A lone cysteine sits in a helix at the heart of this site, with tryptophans to either side and a loop nearby that carries an aspartate and a glutamate in succession. The target is a Zf-TFIIB domain-containing protein from Spirulinales, possibly just one domain of it, and the binder is a helical minibinder of 66 residues.

Target sequence: MSMKCPTCKRPVLQKVTLEESLLANRCDKCEGNWIDSEQYWSWLDAHSETLPEKEPEVSFEINDSQKAKLCPQCNRILIKYKVGRGTNFHLDHCSSCNGVWFDKNEWETLKARNLHDEIHCIFTQSWQRQVRQEEIEENLDLIYTQKFGSEDYQELQKIKAWLNDRPQKLALLAYLNDENPYKLSPPANL

Starting binder: QSIPEIEARLARQVIAEVRRRLPPSASDSEVYDLVTELAGAIPSPKSRNRVRKMANRRLFYERARQ

Here is the predicted structure of the unmutated complex.
Amino acid sequence: MSMKCPTCKRPVLQKVTLEESLLANRCDKCEGNWIDSEQYWSWLDAHSETLPEKEPEVSFEINDSQKAKLCPQCNRILIKYKVGRGTNFHLDHCSSCNGVWFDKNEWETLKARNLHDEIHCIFTQSWQRQVRQEEIEENLDLIYTQKFGSEDYQELQKIKAWLNDRPQKLALLAYLNDENPYKLSPPANL
Amino acid sequence: QSIPEIEARLARQVIAEVRRRLPPSASDSEVYDLVTELAGAIPSPKSRNRVRKMANRRLFYERARQ
């Protein structure tokens, strides 16, 4: 019956209540939490309000463990899934029992972003593809920032957004690319 | 009709359409993608997000119990 911490290995997880009625198993040493599938869905079913995803007003310190972990119920390897959406941490999921391990403050971060009701969506390949696309875009932003400098890149992004909203975008681009768009002067002798 | 009542009705419509179009053997990704597509018709970004969440929540709950 004793479940051991997937991160610390030796500490026995203690039953705690998160939120109002969400039963979890917490490590007193690292403060990580294990939430089994039945407890998660029962809690979510009792909390019917659905709020849109948001940027949080409070940020939490995250110490996301990168090491492989075993499911405290099934003793199988937990699979890491990136949360994305501006966060920089993973959730550890058991594909056998559908329980989830949260390192310290990860649950609270999801709650503050209104992502806590989408845990099992995070585990889909579709969500993970979106996370990979976000990472590609972030890397390209870094490349363009280094290439153009932060100020010029920000101005270029504004110009690009403006151009994309213009019905004459191609003509405007042609004007900008032309070194002498005024080559036809009023004739002085005509 | 209040905005929450409209969103609840839209979520029920999304759930019903997903159940109609996808077999029980469909993957979680197929469910997620179809919900996203159907909710994409909603103009308000906040309502779109809430409806997608309500539909996914119900559909993934049902699948977790299987």

Every structure here is a prediction, and every effect on binding is judged from those models rather than measured.

The binder's second helix lies against the target's stretch from Cys121 to Arg129. Its third helix runs from the target's Thr50–Pro52 loop, past the acidic Asp117 and Glu118, to Trp41. Each step edits the incumbent, the best design so far, and is compared with it.

We begin with Lys46Tyr + Phe60Tyr + Ala64Arg, which is a poorer predicted binder. Tyr46 settles on the target's Pro52, while the binder's Arg50 lets go of it, and Arg64 leans on Trp41 as alanine did. Tyr60 keeps the target's Trp41 and His120 but trades Thr124 for Cys121. Its hydroxyl may be awkward in this aromatic patch, though the edits cannot be separated.

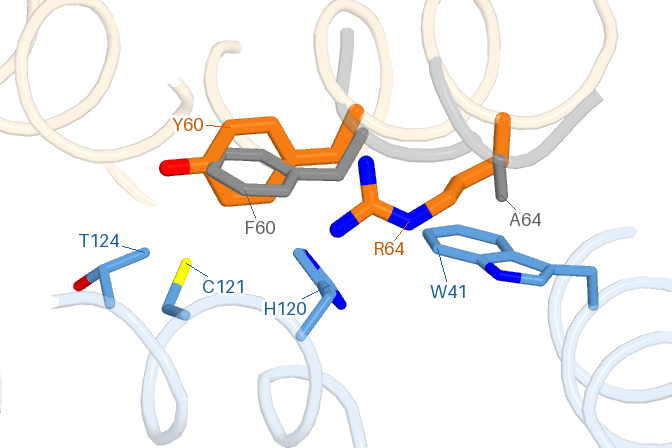
Phe60Tyr and Ala64Arg beside the target's Trp41, His120, Cys121 and Thr124, with old side chains gray, new ones orange and target residues blue. The close-ups each come from a single predicted structure, whose polar contacts are dashed; only those that persist from model to model count as bonds in the text.

Arg57Lys + Phe60Tyr gives a far poorer predicted binder. Arginine donates hydrogen bonds to the backbone of the target's Leu44 and His47. Lysine keeps His47, loses the Leu44 bond, and finds the Glu49 backbone and a salt bridge to Asp117. Tyr60 shifts as before. The new contacts look reasonable, so they do little to explain so large a drop.

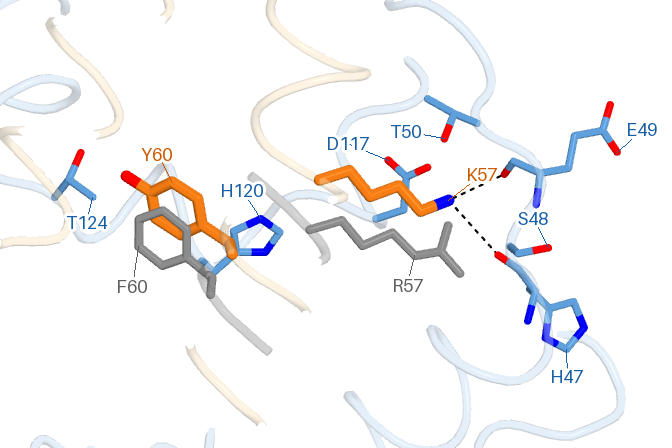
Arg57Lys and Phe60Tyr with the target's His47–Thr50, Asp117, His120 and Thr124.

Next comes Ser29His + Lys53His + Arg57Ile, a far poorer predicted binder. The complex cannot be modelled with confidence, so we know only what was removed: Ser29's hydrogen bonds to the target's Gln125 and Ser126, Lys53's bonds to the Leu51 and Asn114 backbone and its salt bridge to Asp117, and Arg57's backbone bonds. Histidine probably lacks lysine's reach, and isoleucine has no side-chain donor.

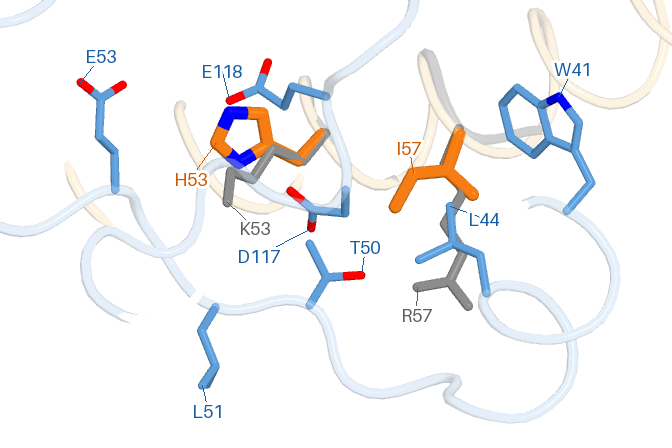
Lys53His and Arg57Ile, laid onto the earlier pose, near the target's Leu44, Leu51, Asp117 and Glu118.

Tyr32Phe + Asn56Met is a better predicted binder and becomes the incumbent. On the second helix, Phe32 retains the target's Cys121, Ser126 and Trp127 and adds Gln130. From the third, Met56 covers Cys121 as asparagine did. Both edits remove polar groups around the cysteine, which plausibly makes it cheaper to bury. The binder's Arg52 also no longer sits close to the like-charged Arg85 of the target.

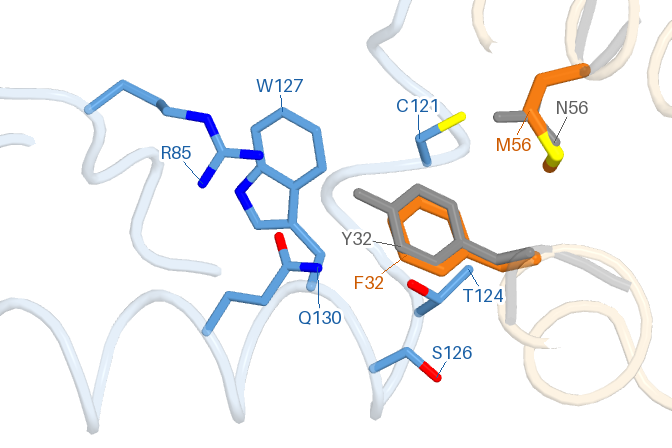
Tyr32Phe and Asn56Met around the target's Cys121, Ser126, Trp127 and Gln130.

With Ser29Asp + Lys46Asp we get a better predicted binder, and both edits carry forward. Asp29 preserves serine's hydrogen bonds to the target's Gln125 and Ser126 and also rests against Gln125. A short carboxylate is a natural partner for backbone amides near the start of a helix. Asp46 sits on the target's Pro52, which lysine only grazed. Either could supply the gain.

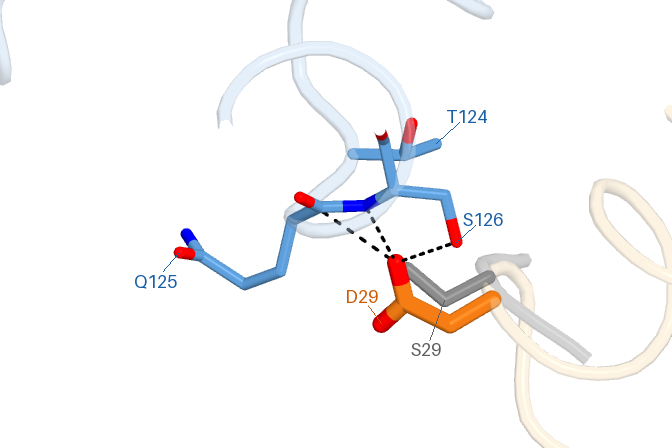
Ser29Asp beside the target's Thr124, Gln125 and Ser126.

Asp28Pro + Asp46Ser is neither a better nor a poorer predicted binder, so the incumbent stays. Proline only brushes the target's Thr124, as aspartate did. Ser46 largely withdraws from Pro52, while the binder's Arg50 and Arg57 gain hydrogen bonds to the target's Thr50. Neither aspartate seems essential.

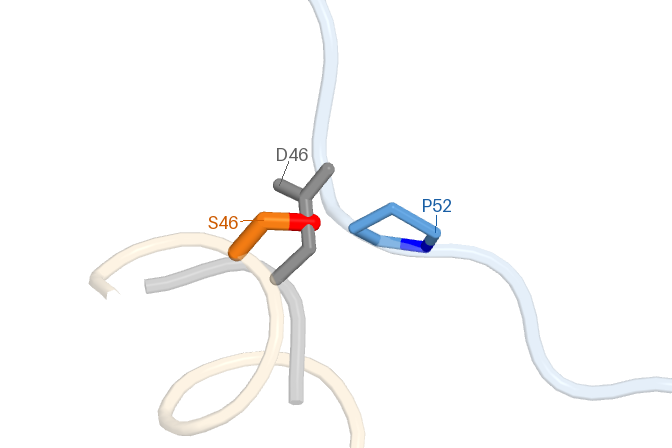
Asp46Ser next to the target's Pro52.

The pairing Phe32Trp + Phe60Tyr yields a far poorer predicted binder. Trp32 still meets the target's Cys121, Ser126 and Trp127 but loses Gln130, and Tyr60 now comes off Trp41. Both sites may prefer a plain phenyl ring. Tyr60 has repeatedly accompanied a loss, although never as the only edit.

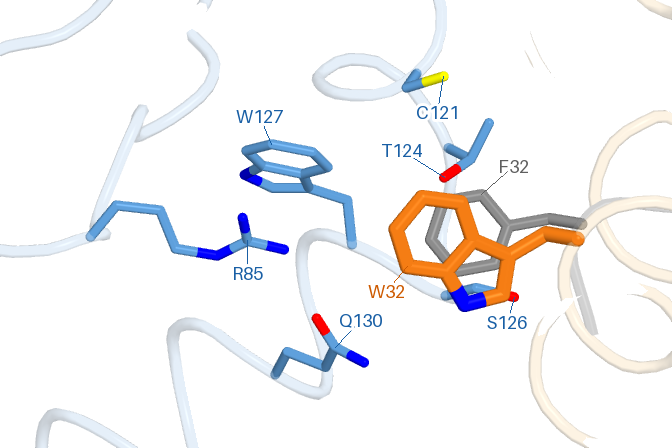
Phe32Trp among the target's Cys121, Ser126, Trp127 and Gln130.

Asp28Lys + Ala41Gly + Gln66Trp makes a better predicted binder and takes over as incumbent. The binder's terminal glutamine had no lasting contact, whereas Trp66 lies against the target's Asn98 and His120. That added surface is the likeliest cause, since Lys28 only skims Phe123 and Thr124 and Gly41 makes no steady contact. The binder's Arg57 exchanges its Leu44 hydrogen bond for a salt bridge to Asp117, while its Ala64 and Arg65 release the target's Trp41 and Glu38.

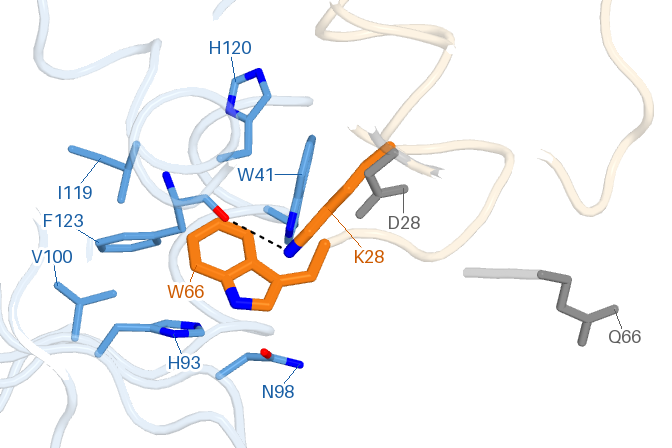
Gln66Trp and Asp28Lys, with the old binder laid onto the new pose, near the target's Asn98, His120 and Phe123.

Two charge reversals, Asp29Arg + Arg50Asp, leave a far poorer predicted binder. No reliable pose emerges. Arginine cannot accept the hydrogen bonds that aspartate took from the target's Gln125–Ser126 backbone, and it would bring positive charge near Arg129. Asp50, meanwhile, replaces a long side chain that lay across the target's Thr50 and Pro52.

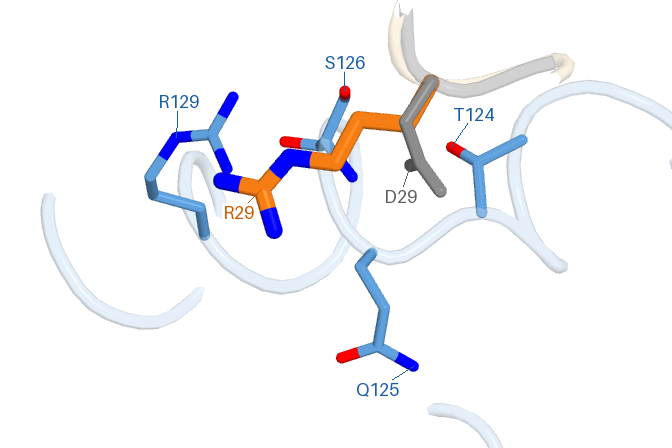
Asp29Arg, laid onto the earlier pose, beside the target's Thr124–Ser126 and Arg129.

Arg52Asn + Lys53Thr is a far poorer predicted binder. Its placement is uncertain, but the edits remove the side chains that formed salt bridges with the target's Glu118 and Asp117. Threonine is also presumably too short to reach the backbone of Leu51 and Asn114.

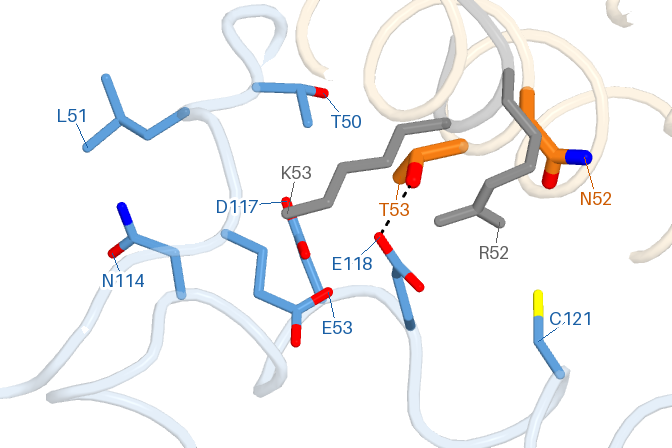
Lys53Thr and Arg52Asn facing the target's Leu51, Asn114, Asp117 and Glu118.

From Lys53Arg + Arg65His comes a far poorer predicted binder. Arg53 keeps lysine's polar contacts and adds a salt bridge to the target's Glu118, while His65 merely grazes Glu38. However, the binder's Asp46 and Asn49 both leave the target's Pro52, and Asn49 loses its hydrogen bond to the Glu53 backbone. I suspect the bulkier guanidinium disturbs the fit along this loop, so charge alone may not suffice.

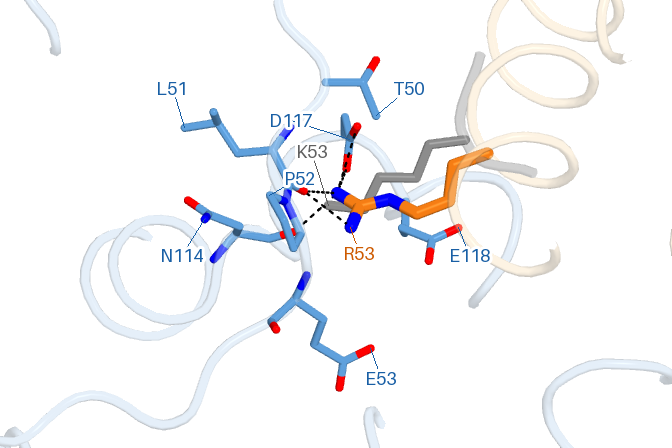
Lys53Arg between the target's Thr50–Glu53 loop and Asn114, Asp117 and Glu118.

Arg57Pro + Phe60Leu turns out a far poorer predicted binder. There is no trustworthy complex to inspect. Proline removes arginine's links to the target's His47 and Asp117 and probably distorts the third helix, while leucine takes away the ring that lay against Trp41, His120 and Thr124.

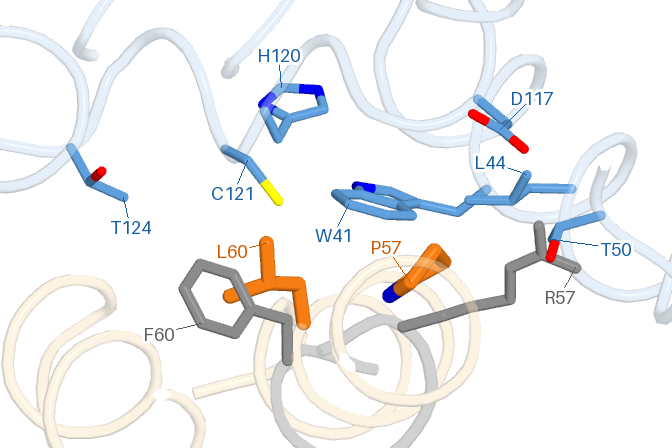
Arg57Pro and Phe60Leu near the target's Trp41, Leu44, Asp117, His120 and Thr124.

The variant Asp29Gln + Arg65Lys is a poorer predicted binder. Gln29 still touches the target's Gln125 and bonds to Ser126 through its own backbone, but aspartate's side-chain hydrogen bonds are gone. Position 65 has no steady contact either way, so the loss probably lies at 29, where short serine and aspartate both make bonds that glutamine misses.

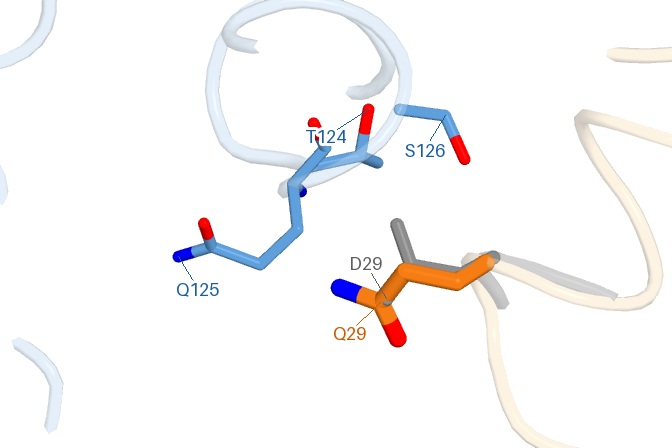
Asp29Gln against the target's Thr124, Gln125 and Ser126.

Lys28Phe + Arg52Gln produces a far poorer predicted binder. Phe28 gains packing on the target's His120, but the neighbouring Asp29 loses hydrogen bonds to Ser126, and the binder's Phe60 leaves Thr124. Gln52 gives up the Glu118 salt bridge, although Lys53 picks one up. Crowding by the new ring and the lost positive charge are both plausible causes.

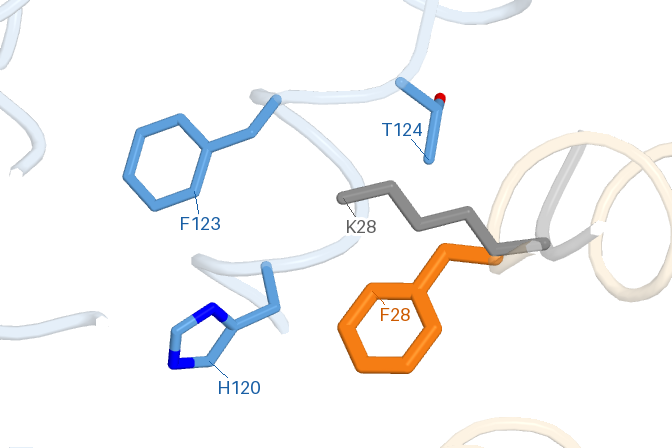
Lys28Phe beside the target's His120, Phe123 and Thr124.

With Arg21Glu + Asn49Glu, the design is a far poorer predicted binder. Position 21, on the first helix, has no regular contact before or after. The binder's Glu49 stays on Pro52 but loses the hydrogen bond to the target's Glu53 backbone and puts its charge near Glu53 and Glu118. Repulsion is the natural reading. The binder's Met54 also slips off the target's Thr50.

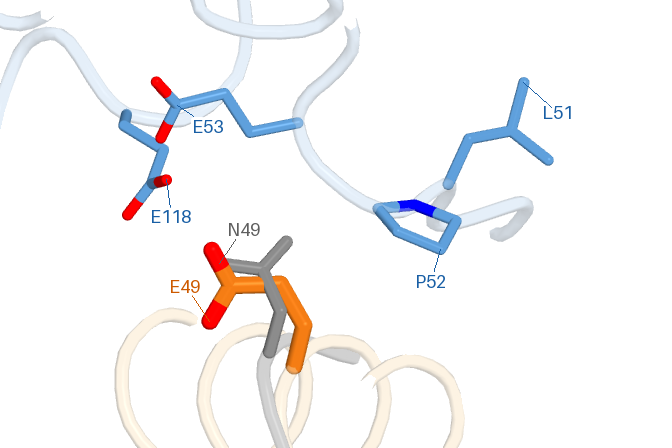
Asn49Glu near the target's Pro52, Glu53 and Glu118.

Asn49Val + Arg50Thr + Arg65Met is about as good a predicted binder as the incumbent, which stays. Val49 replaces the hydrogen bond with packing on the target's Pro52 and Glu53. The binder's new Thr50 keeps the target's Thr50 but not Pro52, Met65 has no steady partner, and Arg52 gains a salt bridge to Glu53. This suggests that glutamate's trouble at 49 was its charge more than the missing bond.

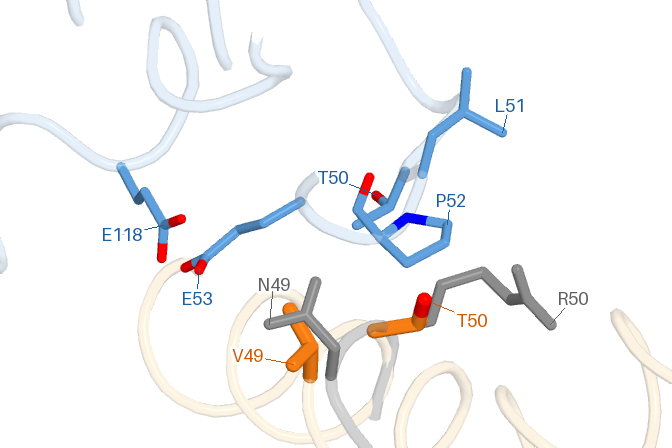
Asn49Val and Arg50Thr along the target's Thr50–Glu53 loop and Glu118.

Arg52Gln + Lys53Asp + Met54Ile is a far poorer predicted binder. The model finds no convincing arrangement. Both positive charges facing the target's Asp117 and Glu118 are removed and a carboxylate is put in, which should repel them. The effect of isoleucine, where methionine touched the target's Thr50, cannot be read separately.

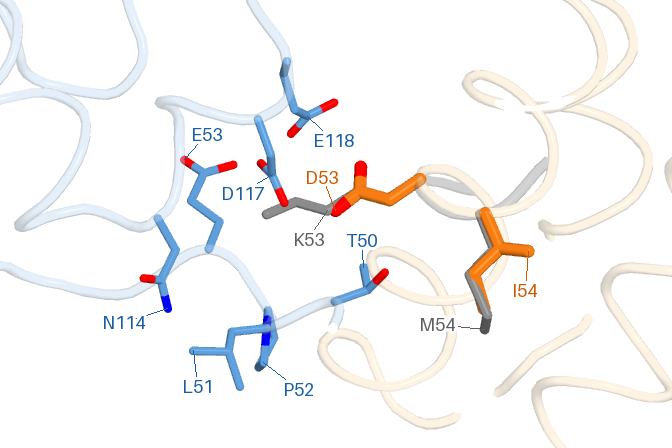
Lys53Asp and Met54Ile, laid onto the earlier pose, near the target's Thr50, Leu51, Asp117 and Glu118.

The best design overall carries Asp28Lys + Ser29Asp + Tyr32Phe + Ala41Gly + Lys46Asp + Asn56Met + Gln66Trp. It is a far better predicted binder than the start, with a confidently modelled interface.

Final binder: QSIPEIEARLARQVIAEVRRRLPPSASKDEVFDLVTELAGGIPSPDSRNRVRKMAMRRLFYERARW

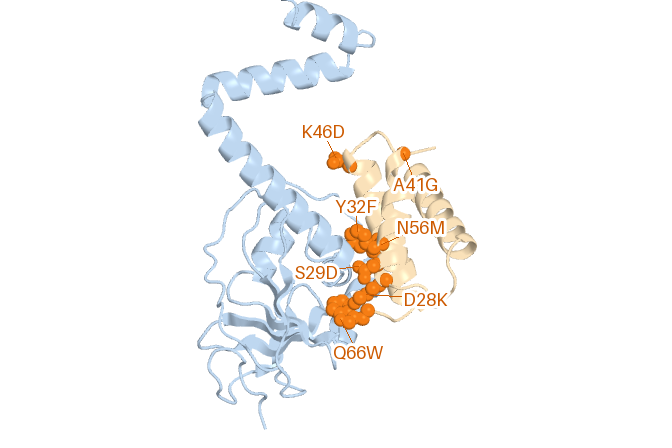
The whole final complex, with the target pale blue, the binder pale orange and side chains that differ from the start as orange spheres.

For this target, the predictions favor nonpolar cover over Cys121, supplied by the binder's Phe32 and Met56, with Phe60 against the target's Trp41 and His120 and Trp66 extending the contact to Asn98. They favor a short hydrogen-bond acceptor at binder position 29 for the Gln125–Ser126 backbone, next to the untested Asp33 that pairs with the target's Arg129. Facing Asp117 and Glu118, they favor the binder's Arg52, Lys53 and Arg57, with lysine in particular at 53, where it also reaches the target's backbone. Binder positions 46, 50 and 65 look more forgiving, and 49 accepts asparagine or valine.

Because the edits came in groups, the cautions are inferences too. The predictions argue against acidic residues at binder positions 49 and 53, losing the charge at 52, long side chains at 29, bulky rings at 28, tryptophan at 32, tyrosine at 60 and proline within the third helix.